User: What chemical problem does a nanobody face on the Rap1a immunity protein domain-containing protein from Aestuariivirga litoralis?

Target: MSQSGVMTGADLLDICQPQTIDPVYRLKLSECTGYIIGVSDTFDCKNKALGFNWDSARFNNQQKLVATVIEWMHFHPNYLHYQASGLVASALAGTYPCPSSIAGQ

Starting nanobody: QVQLVESGGGLVQAGGSLRLSCAASGRTSDISSMGWFRQAPGKEREFVAVVRLRVDNTDYAHSVKGRFTISRDNAKNTVYLQMNSLKPEDTAVYYCAVLLRLGLLKMKLYWGQGTQVTVSS

A model of the two together, with the target as the first chain:
Amino acid sequence: MSQSGVMTGADLLDICQPQTIDPVYRLKLSECTGYIIGVSDTFDCKNKALGFNWDSARFNNQQKLVATVIEWMHFHPNYLHYQASGLVASALAGTYPCPSSIAGQ
Amino acid sequence: QVQLVESGGGLVQAGGSLRLSCAASGRTSDISSMGWFRQAPGKEREFVAVVRLRVDNTDYAHSVKGRFTISRDNAKNTVYLQMNSLKPEDTAVYYCAVLLRLGLLKMKLYWGQGTQVTVSS
Repeated sequence: MSQSGVMTGADLLDICQPQTIDPVYRLKLSECTGYIIGVSDTFDCKNKALGFNWDSARFNNQQKLVATVIEWMHFHPNYLHYQASGLVASALAGTYPCPSSIAGQ
Repeated sequence: QVQLVESGGGLVQAGGSLRLSCAASGRTSDISSMGWFRQAPGKEREFVAVVRLRVDNTDYAHSVKGRFTISRDNAKNTVYLQMNSLKPEDTAVYYCAVLLRLGLLKMKLYWGQGTQVTVSS
């Protein structure tokens, strides 16, 4: 994590893939998981703000959710210098789109 | 380790179509996503399309939505990119990319050698 306190997508991706010999290996994995799950809890199809929402009813496995966000980040390398929270939100919105019928309510 | 072989590139007039193929071999059971990037002369390599196996969905760069379609044949570990309504700005080297799972959360992109697509006006 950078000393500026602003976590970029690149910073988050590094935290999510620590070397096994890193003395804080498990702490970094916990931080990665907590960050991504924390963002995932902020919006759903009925409670959108800032232009983001996602279908949280499709979340059935935290490990799968975290892996899916990491996957998205590898396919969007040009965006990794932006703030990590926005990238996680983008990954979730793109991966778990809300049904159109809910958006019409 | 995974090996990627692209094919299907070539020269085509604007408005035409091409279909790219990429066959993966080796450690194919660990593939989590397959997709395409492209690189035009003097530009950075950019995302084009991906099919994600974990969540079984597809995604596209805005510039190709509605014109390009990604699909795959699981039995052959092959991904396809159908490119319709081609424009001169689609001219680029197209690279197949696969994302391998190396650990619980550790992943790495592997690249093909690229295939040239040239769209004349």

Expert: The site is mostly helical and mixes nonpolar side chains with charged and polar ones. A binder must cover the greasy patches without stranding polar groups away from water. The target's A67, I70 and E71 lie under CDR3, its F75 extends toward the framework, and its T95 meets CDR2. Numbering runs sequentially along each chain, without an antibody scheme. All structures and binding effects here come from computation rather than experiment.

User: With the starting design as the template, what does L105R do in CDR3?

Expert: It is expected to hurt. Leucine rests on the target's V66, A67 and I70. Arginine leaves A67, reaches L29 and hydrogen-bonds to Q17, L29 and T33, while the binder's N57 loses its bond to the target's T95. The new bonds may not repay bringing a charge onto a nonpolar patch.

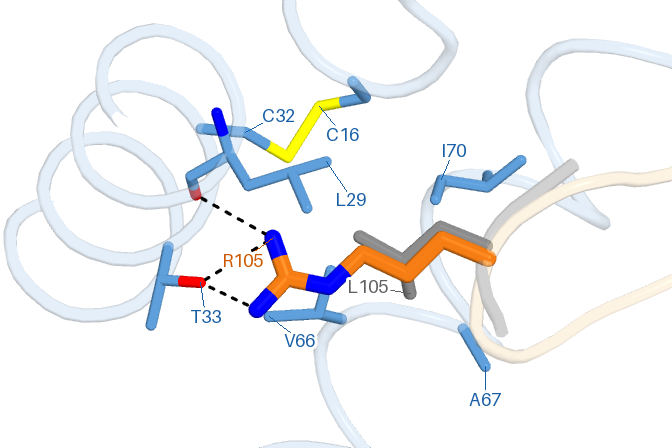
L105R beside the target's L29, T33, V66 and I70, with the old side chain gray, the new one orange and target residues blue. Here and below, any dashes link polar atoms that lie close in one sampled model; the text goes by what most predictions agree on, which may be fewer bonds.

User: And R52S in CDR2?

Expert: This replacement is predicted to be deleterious. Arginine hydrogen-bonds to the target's T95, whereas serine bonds to E71, and the binder's D59 gains a bond to the target's H76. Serine probably fills too little of the space.

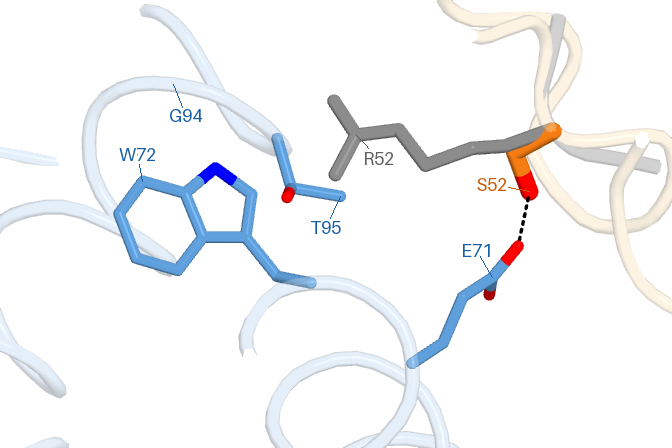
R52S with the target's E71, W72 and T95.

User: How about G35H/L99I, in CDR1 and CDR3?

Expert: The pair is expected to hurt badly. In the template, G35 only grazes the target's F75, while L99 lies against E71, H74 and F75. The variant has no reliably modelled binding arrangement. Crowding near F75 is plausible, but neither replacement can be singled out.

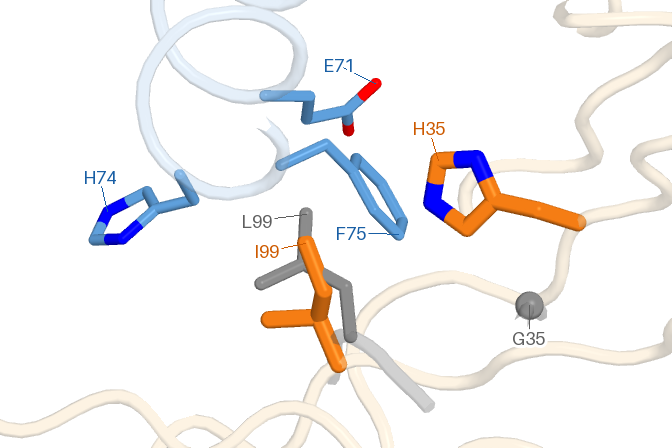
G35H/L99I with the target's E71, H74 and F75.

User: What does S33H do in CDR1?

Expert: The prediction is deleterious. Histidine keeps serine's contact with the target's E71 and F75 but lacks its hydrogen bond to E71. The binder's R52 also loses its bond to the target's T95. A small hydroxyl seems to fit here better than a ring.

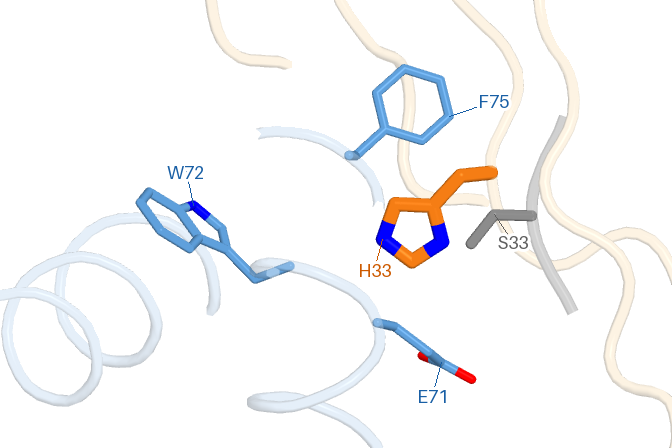
S33H with the target's E71, W72 and F75.

User: What about V55W/L105T, in CDR2 and CDR3?

Expert: Together they are expected to hurt. Position 55 moves from the target's T95 to Q63, K64 and A67. Threonine at 105 gives up the target's V66, A67 and I70 for a hydrogen bond to the P18 backbone. Losing that nonpolar cover may matter, but the whole binder shifts, which obscures each replacement's share.

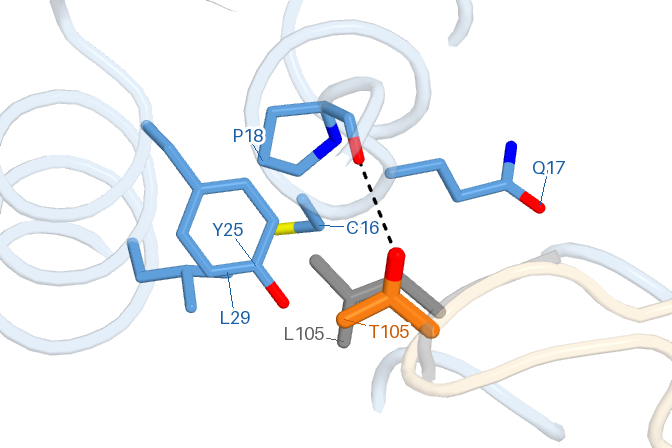
L105T near the target's Q17, P18 and L29, with the old binder superimposed on the new pose.

User: And V55T by itself?

Expert: It is predicted to be deleterious. Valine touches the target's T95, while the similarly shaped but polar threonine finds no lasting partner. The binder's R52 gains a salt bridge to the target's E71, but S33 loses its hold on that glutamate, and R54 approaches the target's like-charged K64. These indirect changes may account for the cost.

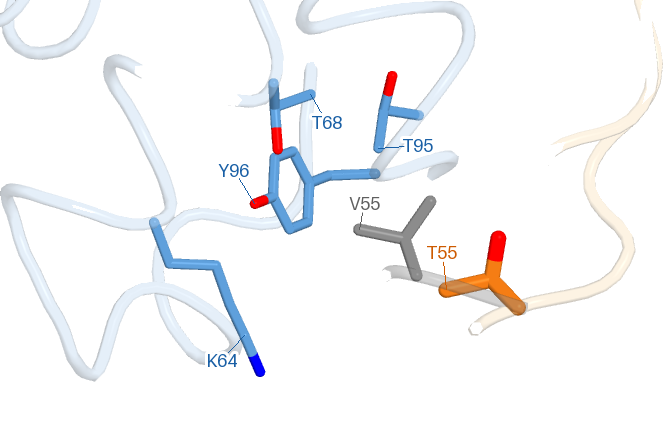
V55T with the target's K64, T68, T95 and Y96.

User: What happens with R52Y?

Expert: This one is expected to help. In place of arginine's hydrogen bond to the target's T95, tyrosine lies against E71, W72 and T95. The binder's R54 also gains a salt bridge to E71, although S33 and V55 each lose some packing. A broad ring probably fills this space better than arginine or serine. The variant becomes the template.

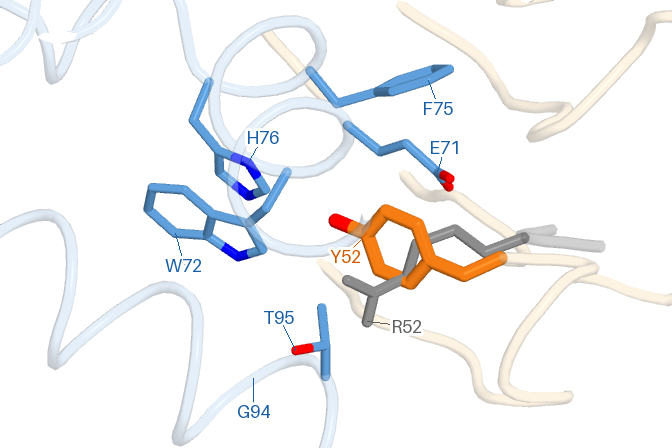
R52Y with the target's E71, W72, H76 and T95.

User: How does V50K in CDR2 compare with that?

Expert: It is predicted to be deleterious. Lysine touches the target's F75 as valine does, and the binder's R101 gains a salt bridge to the target's E71. However, S33 loses its bond to E71, and Y52 parts from the target's W72. A long, charged side chain may disturb these neighbours.

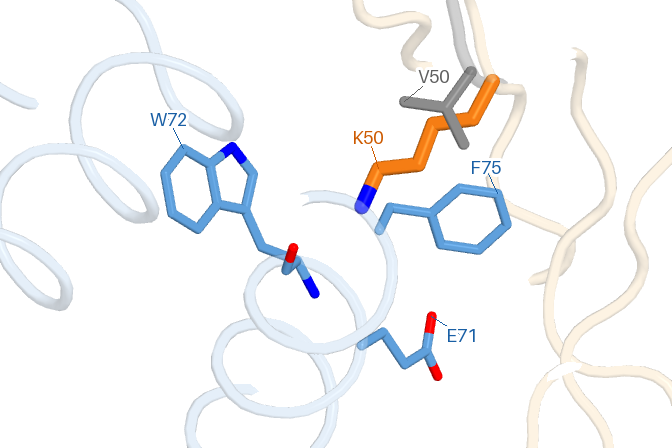
V50K with the target's E71, W72 and F75.

User: And S33T/Y52A?

Expert: The combination is predicted to be strongly deleterious. The template's serine bonds to the target's E71, and its tyrosine covers E71, W72 and T95. No dependable pose emerges for the variant. Removing the ring is a plausible cause, though threonine may contribute.

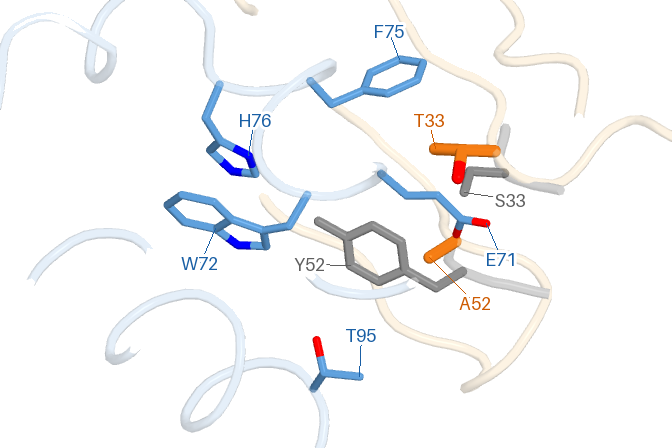
S33T/Y52A with the target's E71, W72, F75 and T95.

User: What does L109D do in CDR3?

Expert: It is predicted to be neutral. Leucine touches the target's H74 and F75, whereas aspartate makes no consistent contact. The binder's R54 gains a backbone hydrogen bond to the target's K64. The leucine's packing appears dispensable, but the template keeps it.

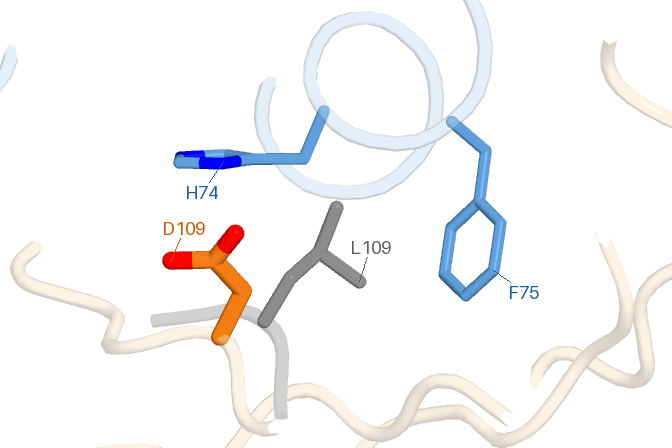
L109D with the target's H74 and F75.

User: And aspartate in CDR2, V55D?

Expert: Here the prediction is roughly neutral, so valine stays. In this template it touches the target's Y96, while aspartate merely brushes R58 and K64, without a salt bridge. The binder also loses the S33 bond to E71 and the Y52 contact with W72. The contacts do not explain why this costs so little.

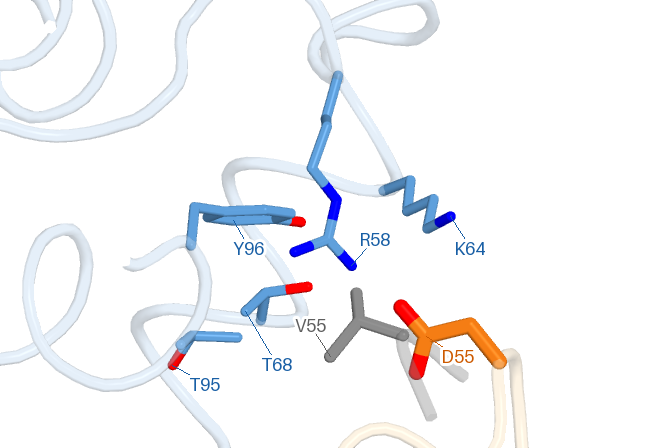
V55D with the target's R58, K64 and Y96.

User: What about S32L/L105Y, in CDR1 and CDR3?

Expert: The pair is predicted to be beneficial. Leucine at 32 settles against the target's E71, which serine hardly reaches. Tyrosine at 105 retains the target's V66, A67 and I70, adds L29, and takes over from the binder's M107 in making a backbone hydrogen bond to Q17. Broader packing is the likely gain, though the credit cannot be divided. Both replacements enter the template.

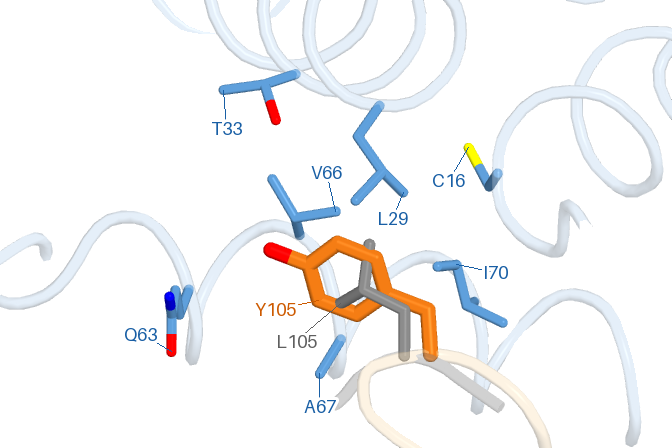
L105Y with the target's L29, V66, A67 and I70.

User: What does K106N do next door?

Expert: Its predicted effect is neutral. Both side chains lie against the target's Q17, and asparagine adds a hydrogen bond to its backbone. That bond may only replace one with water. The template keeps lysine.

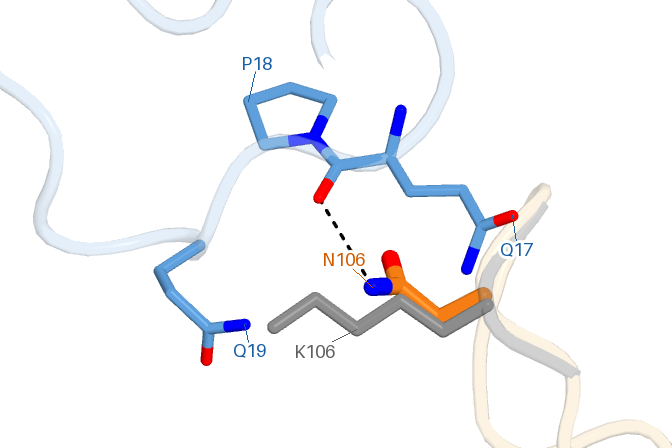
K106N with the target's Q17, P18 and Q19.

User: And N57Q in CDR2?

Expert: It is expected to help. Asparagine bonds to the backbone of the target's G94 and touches P97. Glutamine bonds to R58 instead and rests on both T95 and P97. One extra methylene apparently lets the amide reach a new partner while covering more surface. Q57 joins the template.

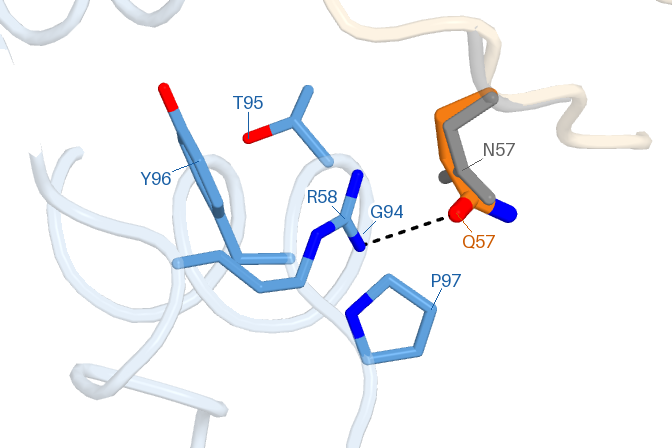
N57Q with the target's R58, G94, T95 and P97.

User: How does S33R/Y52H fare?

Expert: This variant is expected to hurt severely. Arginine replaces serine's hydrogen bond with a salt bridge to the target's E71 and touches W72 and F75. Histidine holds none of tyrosine's contacts with E71, W72 and T95, and the binder's R54 and V55 lose contacts too. Arginine may intrude on the ring's space, but the two effects cannot be separated.

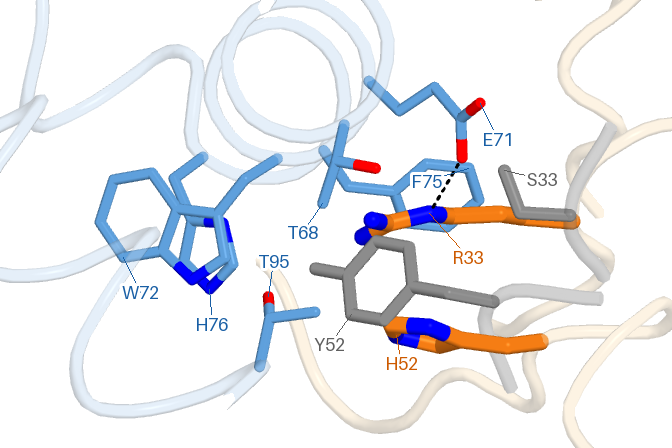
S33R/Y52H with the target's E71, W72, F75 and T95.

User: And Y105K?

Expert: It is predicted to be highly deleterious. Tyrosine spans the target's L29, Q63, V66, A67 and I70, while lysine keeps only L29, and the backbone bond to Q17 returns to the binder's M107. As with arginine, a charged, flexible side chain seems a poor cover for this patch.

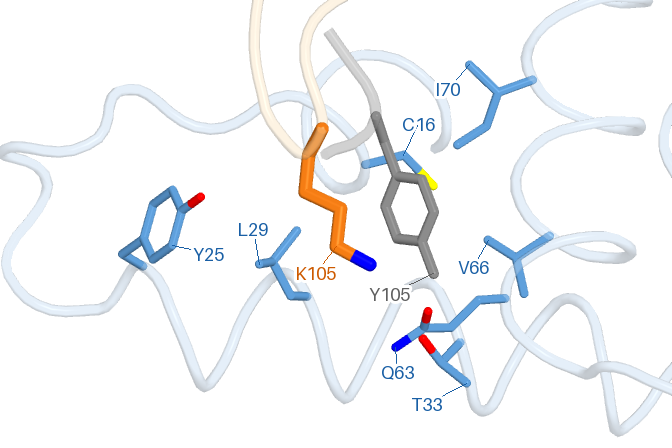
Y105K with the target's L29, Q63, V66 and I70.

User: Which design is best overall?

Expert: The template carrying S32L/R52Y/N57Q/L105Y is predicted to be far better than the start, with a confidently modelled interface.

Final nanobody: QVQLVESGGGLVQAGGSLRLSCAASGRTSDILSMGWFRQAPGKEREFVAVVYLRVDQTDYAHSVKGRFTISRDNAKNTVYLQMNSLKPEDTAVYYCAVLLRLGLYKMKLYWGQGTQVTVSS

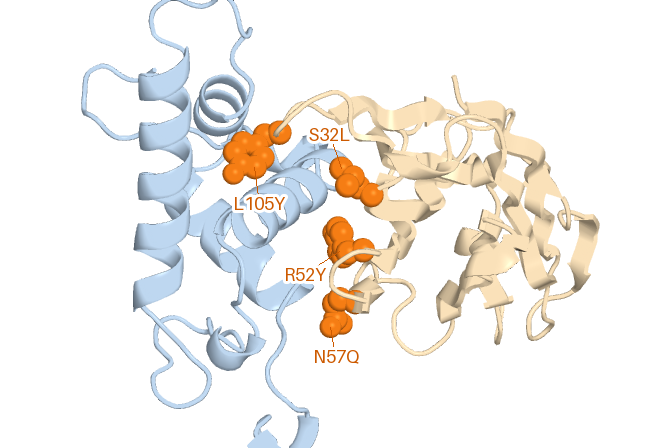
The final complex, with the target pale blue, the binder pale orange and side chains that differ from the start as orange spheres.

User: What does this target want from a binder?

Expert: The predictions favor broad, uncharged side chains at two places: binder Y52 against the target's E71, W72 and T95, and binder Y105 over its L29, V66, A67 and I70. Y105 arrives together with L32, so its gain over leucine remains uncertain. They also favor a small hydroxyl at binder position 33 to bond with the target's E71, and glutamine at 57 to reach its R58. The binder's F37, F47, V50 and L99 surround the target's F75 and seem best left nonpolar, although only position 50 is varied alone. Binder positions 106 and 109 look more tolerant, while 55 gives mixed results.

The predictions argue against positive charge at binder positions 50 and 105, a small side chain at 52, and bulk at 33. Added hydrogen bonds or salt bridges are not expected to be enough when they displace close packing.